One aspartate stood out at this binding site: from its place on a target helix, it met both a lysine and a tyrosine of the starting nanobody. The target was a pyrin domain-containing protein from the Notothenioidei fishes, or possibly one domain of it.

Target sequence: MDKRKAVKRMLSNLTMPNFANFCDELVHRKKEPRVARNRVEGKSFLEITEVLISTYNETGAVEVAAEVLNEIECNKEAAQLCKTSGAVGCGIHS

Starting nanobody: QVQLQESGGGLVQPGGSLRLSCAASGSISSDATAGWYRQTPGNQRELVATIDSGGSTKYADSLKGRFTISRENAENTVYLQMNSLKPEDTAIYYCKYAQADPGYRYFSYWGQGTQVTVSS

Structure prediction before any mutation:
């Protein structure tokens, strides 16, 4: 599956609380490049997908999304994202 | 509309304790994640602690064991118990709530901040 579509599908399939936790964790990452709060505030899962892609490129977006999912204890969702995106090494040691 | 009311800040001696509280009103979902952040002049706000709707907590590594976050769902109130306070804990402490609406849009809400001063 196309990496953009895989990230978008993953976000739309989260529960509402997990989606909020995902966004919150994303803006609190210390690793550069960081996502500023104003890029996620008021944004839908469609726009958050584009924020991830524009910040990290397609491959990086999948890797960062998987890291965030594991940080918020959505480990099954991280594994599924890696599987559907075809990313090698995605989700290893999260 | 969401409004956050913080309280409990003040001046305390090193080794002392304070309990911060933050009451949320308005359209805060019981599914919202609450947290405390702190900021010193010239620096970015840093995470102190978060607590999600299921009660799962996270703490900044340097604060483990000294601070405890808790929440009372019936009042939409979050607490930060701060023990063994040190001068380096002096900062403005902000509460925050984060949630999604049914359209899967992310929103965050911040309090006005409460000053904590730890002075020898």
């Amino acid at each position: 599956m196309d990496k953009r579509k895989a990230v978008k599908r993953m976000l739309s399939n989260l529960t509402m609380p997990n989606f909020a936790n995902f966004c919150d964790e994303l803006v609190h990452r210390k690793k550069e490049p960081r996502v500023a709060r104003n890029r996620v505030e008021g944004k839908s899962f469609l726009e958050i997908t584009e924020v991830l892609i524009s910040t990290y490129n397609e491959t990086g977006a999948v890797e960062v999304a998987a890291e965030v999912l594991n940080e918020i204890e959505c480990n099954k969702e991280a594994a599924q994202l890696c599987k559907t995106s075809g990313a090698v090494g995605c989700g290893i040691h999260s | 509309q969401v409004q956050l009311q913080e309280s409990g800040g003040g001046l305390v001696q090193p080794g002392g304790s304070l309990r911060l509280s933050c009451a949320a009103s308005g359209s805060i979902s019981s599914d919202a994640t609450a947290g405390w952040y702190r900021q010193t002049p010239g620096n970015q706000r840093e995470l102190v602690a978060t607590i999600d709707s299921g009660g799962s907590t996270k703490y900044a590594d340097s604060l483990k064991g000294r601070f405890t976050i808790s929440r009372e769902n019936a009042e939409n109130t979050v607490y930060l118990q701060m023990n063994s306070l040190k001068p380096e804990d002096t900062a403005i402490y902000y509460c925050k709530y984060a949630q999604a609406d049914p359209g899967y849009r992310y929103f965050s809400y911040w309090g006005q901040g409460t000053q904590v001063t730890v002075s020898s």

All structures and binding effects here were computed, and only experiments could confirm them. Residues are numbered sequentially along each chain, not by an antibody scheme.

That aspartate was Asp24, and its partners were Lys96 and Tyr106 in CDR3, the binder loop that made most of the contacts. The same loop reached a hydrophobic patch around the target's Met16 and Phe19 and ran along a target loop from Glu41 to Ser44. Each step made one or two swaps in the template, meaning the best design so far.

## Step 1: Asp101Ser/Tyr106Phe

The predicted effect of Asp101Ser/Tyr106Phe on binding was unfavorable. In CDR3, Asp101 had only grazed the target's Met16, while Tyr106 had packed against Ala20, Cys23, Asp24 and Val40 and hydrogen-bonded to Asp24. Phenylalanine keeps the ring but lacks the hydroxyl, so losing that bond was a plausible cost. The variant could not be placed reliably, however, and neither swap was tried alone.

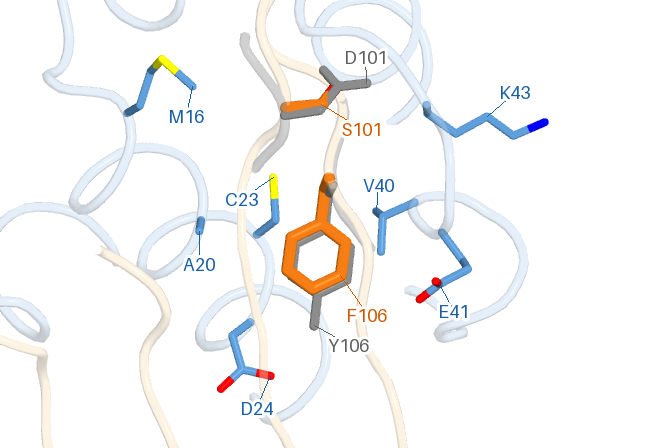
Asp101Ser/Tyr106Phe, with old side chains in gray, new ones in orange, and target residues including Met16, Asp24 and Val40 in blue. Each close-up shows one of several predicted models, with close polar atoms joined by dashes; some don't hold up in repeat predictions, and the text doesn't count them.

## Step 2: Phe107Tyr

With Phe107Tyr, the binder's predicted affinity was essentially preserved. Either ring at this CDR3 position rested on the target's Gly42, and the added hydroxyl found no partner. The binder's neighboring Arg105 gained a hydrogen bond to the Gly42 backbone, but that was not enough to change the template.

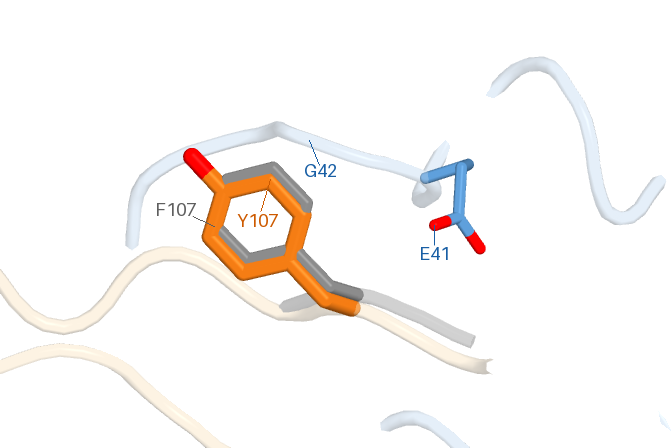
Phe107Tyr beside the target's Glu41 and Gly42.

## Step 3: Ser108Thr

Ser108Thr had no clear computed effect against this target. Threonine kept both hydrogen bonds that the CDR3 serine had made to the target's Glu41 and added some packing there. Elsewhere, the binder's framework Gln44 lost its hydrogen bond to the target's Arg34. The small changes may have canceled out, and serine stayed.

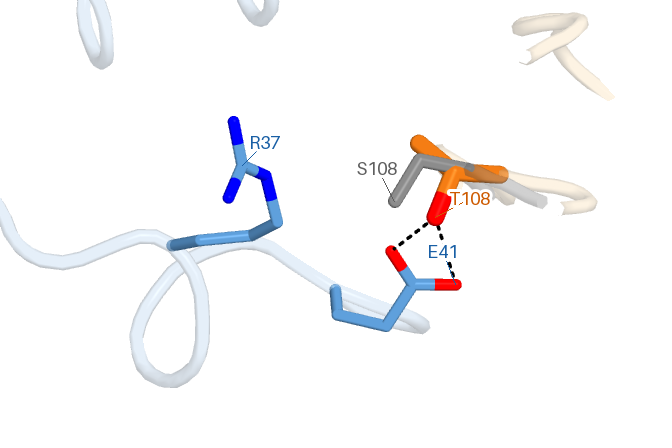
Ser108Thr with the target's Arg37 and Glu41.

## Step 4: Arg105Lys

The prediction for Arg105Lys was unfavorable for binding. Arg105, in CDR3, had lain against the target's Lys43 and Ser44, and the lysine variant settled into no dependable pose. Both side chains are positive, so arginine's flat guanidinium group, with its extra hydrogen-bond donors, may have offered something beyond charge.

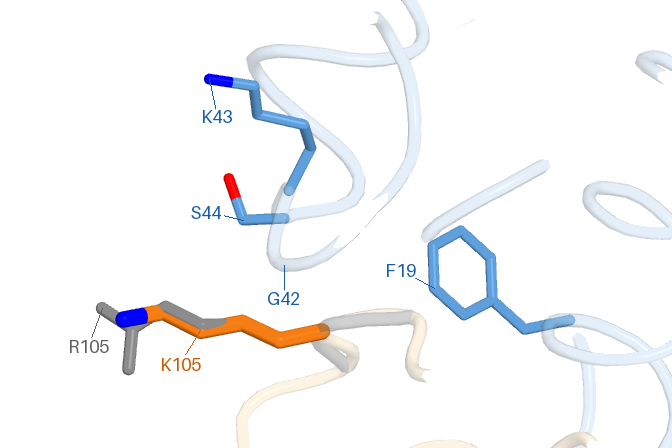
Arg105Lys near the target's Gly42, Lys43 and Ser44.

## Step 5: Ala98Trp

With Ala98Trp, predicted affinity climbed. The small CDR3 alanine had scarcely reached the target's Ala20 and Asp24. Tryptophan packed against both and added a hydrogen bond to Asn21 on the same helix. Its indole combines a broad face with an NH donor, which probably let it fill unused space while satisfying a polar neighbor. This design became the template.

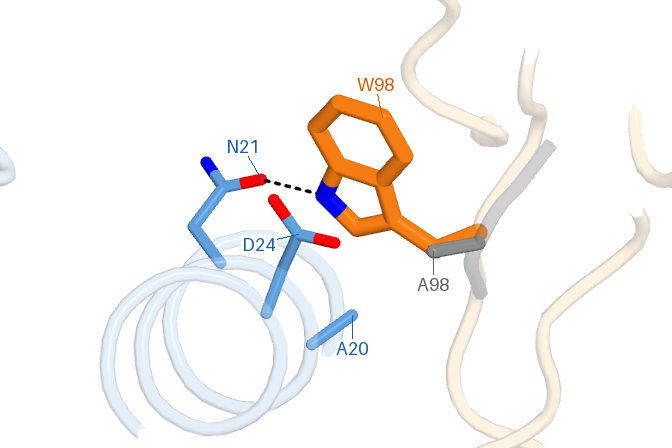
Ala98Trp with the target's Ala20, Asn21 and Asp24.

## Step 6: Thr33Gly/Phe107Tyr

Thr33Gly/Phe107Tyr came out favorable in the modeling, and both swaps were carried forward. In CDR1, glycine gave up threonine's hydrogen bond to the target's Asn21, a residue that the binder's Trp98 also engaged. Tyr107 still rested on the target's Gly42, while the binder's Arg105 gained a hydrogen bond to the Gly42 backbone and a salt bridge to Glu47.

Phe107Tyr alone had been neutral, which hinted at a role for glycine, perhaps in making room for the tryptophan. That earlier test used a different template, though, so the credit belonged to the pair.

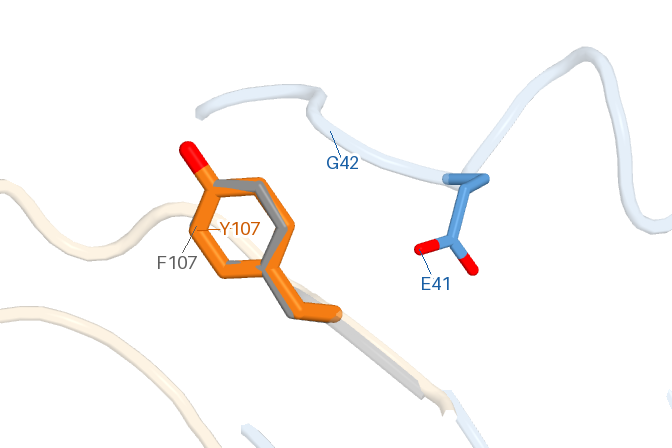
The Phe107Tyr swap of this pair, beside the target's Glu41 and Gly42.

## Step 7: Tyr104Ile

The computed effect of Tyr104Ile on binding was strongly unfavorable. Tyr104, in CDR3, had nestled against the target's Leu14, Thr15, Met16, Phe19 and Phe45. It had also hydrogen-bonded to the backbones of Leu14 and Met16 and paired its own backbone with that of Phe45. Isoleucine kept only the Phe19 contact. Being hydrophobic was apparently not enough when the side chain was too short to span the patch.

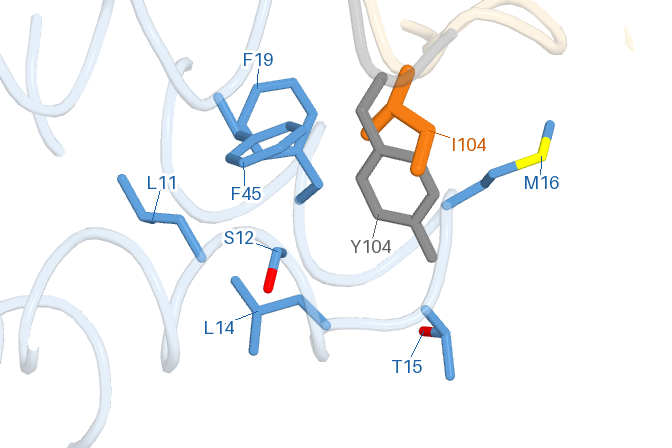
Tyr104Ile among the target's Leu14, Thr15, Met16, Phe19 and Phe45.

## Step 8: Tyr106Ser

With Tyr106Ser, predicted affinity fell sharply. The tyrosine had tied two parts of the target together, with its side chain on the Asp24 helix and its backbone bonded to Gly42 and Lys43. Serine has a hydroxyl too, but neither the ring's surface nor its reach, which may explain why no convincing complex emerged.

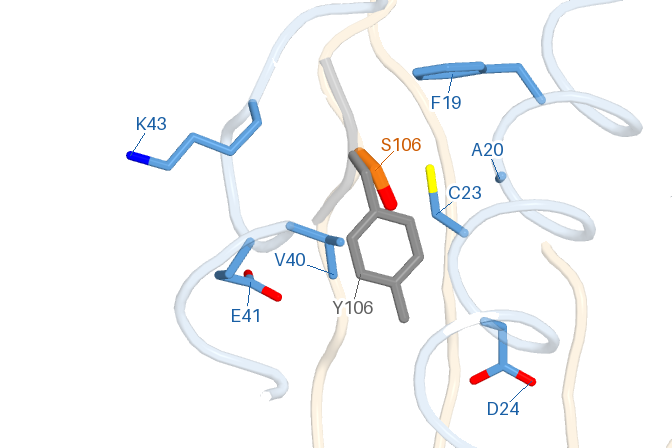
Tyr106Ser with the target's Ala20, Cys23, Asp24 and Val40.

## Step 9: Tyr104Arg

Tyr104Arg was predicted to be unfavorable against this target. Arginine kept the packing on the target's Met16, Phe19 and Phe45 and the bonds to the Leu14 and Phe45 backbones, and it newly reached Ser12. It lost the Thr15 contact and the bond to the Met16 backbone. A long side chain with a polar tip seemed a closer substitute than isoleucine, consistent with the smaller setback, but tyrosine stayed.

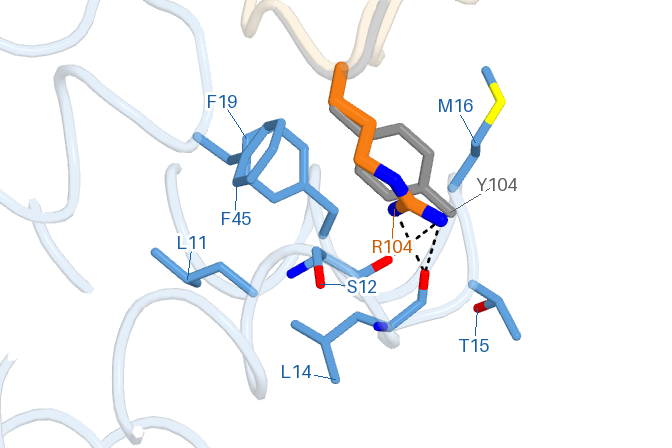
Tyr104Arg among the target's Ser12, Leu14, Met16, Phe19 and Phe45.

## Step 10: Ser108Tyr

The binding prediction for Ser108Tyr was very unfavorable. Tyrosine leaned on the target's Arg37 and Glu41 and still hydrogen-bonded to Glu41, but the bond from the binder's backbone was gone. The binder's Tyr104 also lost its packing against the target's Phe45. The bulky ring may have shifted CDR3, gaining local contacts at the expense of more valuable ones.

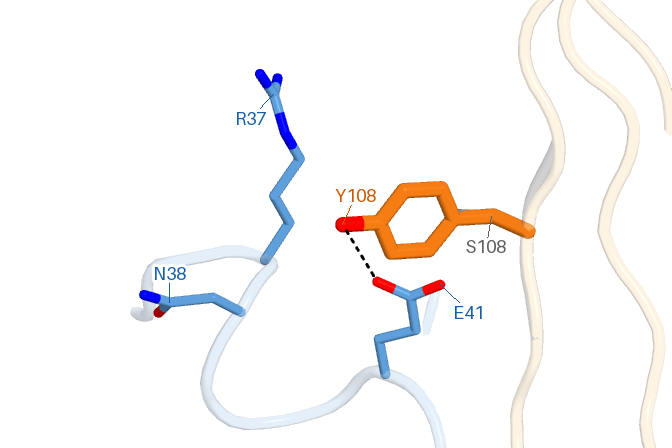
Ser108Tyr near the target's Arg37, Asn38 and Glu41.

## Step 11: Ala100Glu/Asp101Asn

Once Ala100Glu/Asp101Asn was made, modeled affinity dropped steeply. In CDR3, Ala100 had sat against the target's Met16 and Phe19, whereas Asp101 had only brushed Met16. Putting a larger, charged glutamate on that hydrophobic surface was the likelier problem, but with two swaps and no trustworthy pose, this remained an inference.

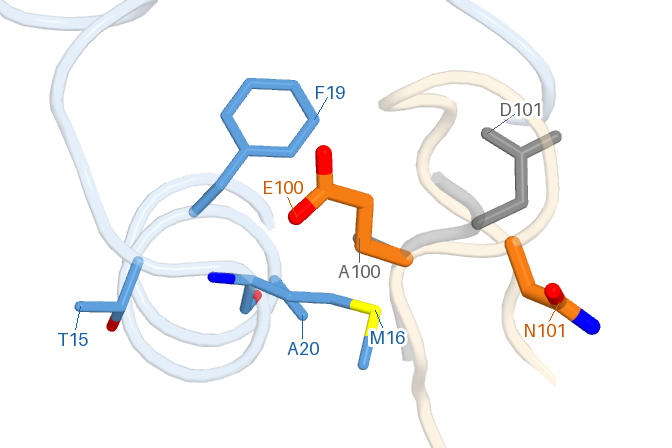
Ala100Glu/Asp101Asn with the target's Thr15, Met16, Phe19 and Ala20.

## Step 12: Asp101Tyr/Pro102Tyr

Asp101Tyr/Pro102Tyr was computed to be highly unfavorable. The binder's Pro102 had rested on the target's Met16, with Asp101 at the edge of that contact. Proline restricts backbone shape, so replacing it may have loosened CDR3, or two large rings may simply not have fit. The variant's placement was too uncertain to tell.

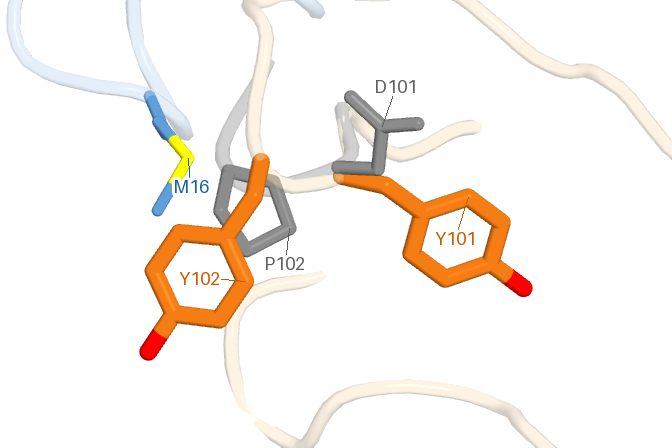
Asp101Tyr/Pro102Tyr beside the target's Met16.

## Step 13: Ser108Asp

The expected effect of Ser108Asp on binding was severely unfavorable. Serine had made two hydrogen bonds to the target's Glu41, and the variant had no well-defined binding position. Aspartate replaces a hydroxyl donor with a negative charge, so repulsion from the glutamate was a natural explanation.

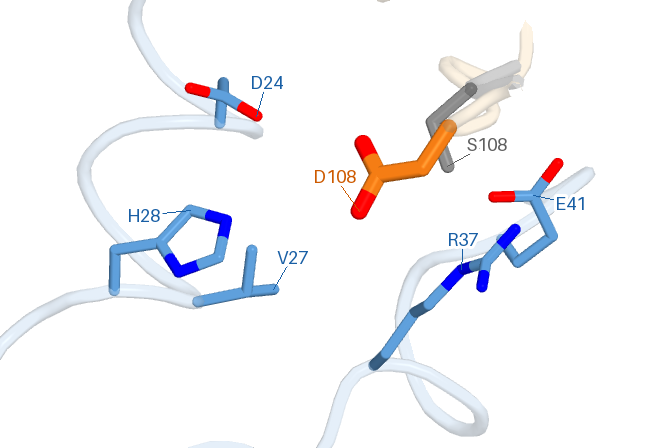
Ser108Asp, laid onto the earlier design's pose, with the target's Asp24, His28, Arg37 and Glu41.

## Step 14: Pro102Tyr/Tyr106Ile

With Pro102Tyr/Tyr106Ile, predicted affinity sank a long way. The pair removed both the proline that touched the target's Met16 and the ring that lay across its Ala20, Cys23, Asp24 and Val40. No reliable complex was found. Losing Tyr106 had already been very costly by itself, so this step said little about the proline.

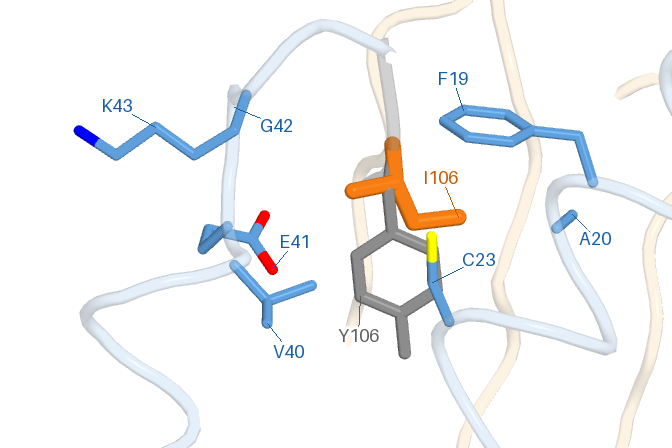
The Tyr106Ile swap of this pair, with the target's Ala20, Cys23, Val40 and Gly42.

## Step 15: Trp98Gly/Tyr104Phe

Trp98Gly/Tyr104Phe was strongly disfavored in the prediction. Glycine removed the indole that had covered the target's Ala20 and Asp24 and bonded to Asn21. Phenylalanine removed the hydroxyl available to the target's Leu14 and Met16 backbones. Either loss could have mattered, and because they came together and left the pose unresolved, the hydroxyl's own value stayed unknown.

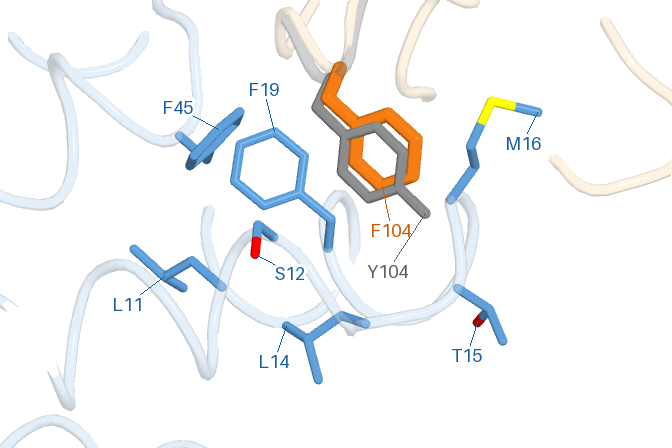
The Tyr104Phe swap of this pair, among the target's Leu14, Met16, Phe19 and Phe45.

## Step 16: Tyr106Leu

The modeled effect of Tyr106Leu on binding was very unfavorable. Leucine offers hydrophobic bulk, but it cannot reproduce tyrosine's flat ring or its hydrogen bond to the target's Asp24, and the variant could not be positioned with confidence. Together with the serine result, this suggested that the site needed an aromatic surface, a far-reaching hydroxyl, or both.

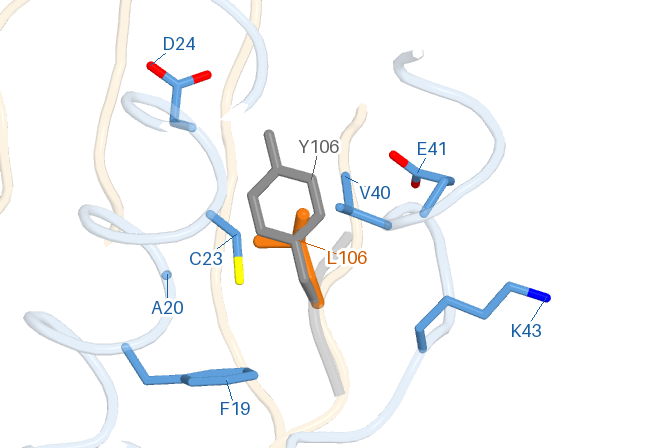
Tyr106Leu with the target's Ala20, Cys23, Asp24 and Val40.

## Step 17: Tyr106Gly/Ser108Phe

With Tyr106Gly/Ser108Phe, computed affinity plunged. One swap deleted the side chain bonded to the target's Asp24, and the other put a large nonpolar ring where serine had bonded to the target's Glu41. No credible pose emerged to separate their effects, though earlier single swaps had shown both positions to be sensitive.

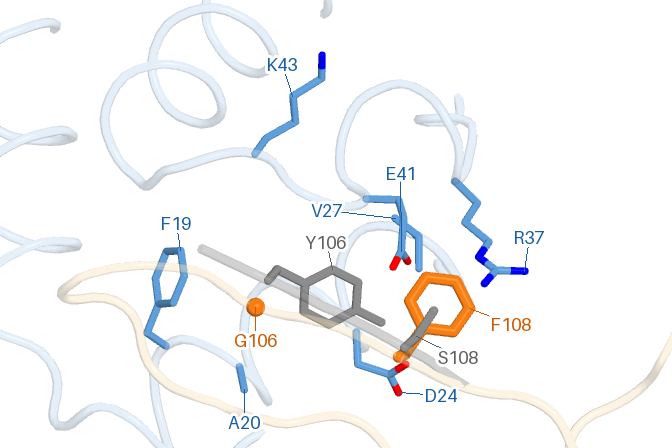
Tyr106Gly/Ser108Phe, laid onto the earlier design's pose, with the target's Ala20, Asp24, Arg37 and Glu41.

## Step 18: Asp31Trp

Asp31Trp came out unfavorable in the prediction. Asp31, in CDR1, had touched the target's Pro17, but tryptophan found no lasting contact, and the binder's Ala32 met Pro17 instead. The binder's Tyr104 also lost its packing on the target's Phe45. The extra bulk seemed to disturb the fit without finding a surface of its own.

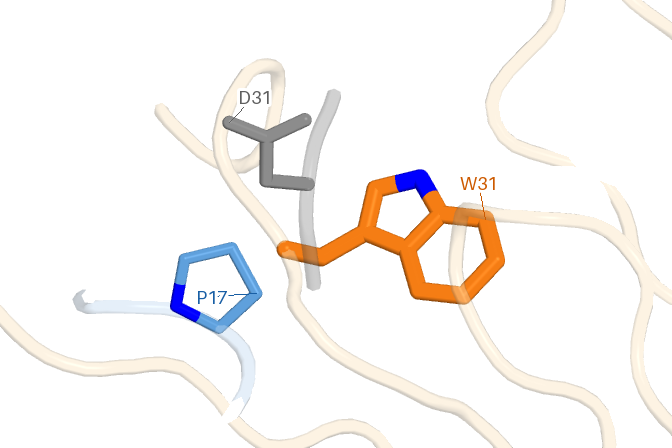
Asp31Trp beside the target's Pro17.

## What the target wanted

The best design was the template from step 6, carrying Thr33Gly/Ala98Trp/Phe107Tyr. It was predicted to bind far better than the starting nanobody, with moderate confidence in the modeled interface.

Final sequence: QVQLQESGGGLVQPGGSLRLSCAASGSISSDAGAGWYRQTPGNQRELVATIDSGGSTKYADSLKGRFTISRENAENTVYLQMNSLKPEDTAIYYCKYWQADPGYRYYSYWGQGTQVTVSS

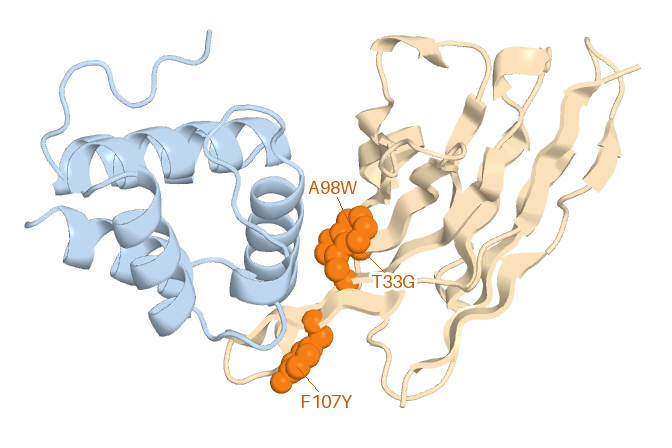
The whole final complex, with the target in pale blue, the binder in pale orange, and side chains that differ from the start as orange spheres.

The predictions favored an interface carried by CDR3 and anchored by two tyrosines. Tyr104 spanned the target's Met16, Phe19 and Phe45 patch while bonding to nearby backbone, and Tyr106 linked the target's Asp24 helix to its Gly42 loop. Tryptophan at binder position 98 added packing and a hydrogen bond on that helix, and Gly33 and Tyr107 helped as a pair.

Around those anchors, the models preferred arginine to lysine at binder position 105, and a small hydroxyl side chain, serine or threonine, at 108. Ala100 and Pro102 looked worth keeping against the target's Met16, although they were changed only in pairs. The binder's Tyr37, Lys58 and Lys96 supplied polar contacts that were never tested.

The predictions argued against replacing either anchor tyrosine, putting an acid or a large ring opposite the target's Glu41, and placing tryptophan at binder position 31. Added bulk paid off most clearly where a small side chain had already been just within reach of a surface that a larger one could both cover and hydrogen-bond to.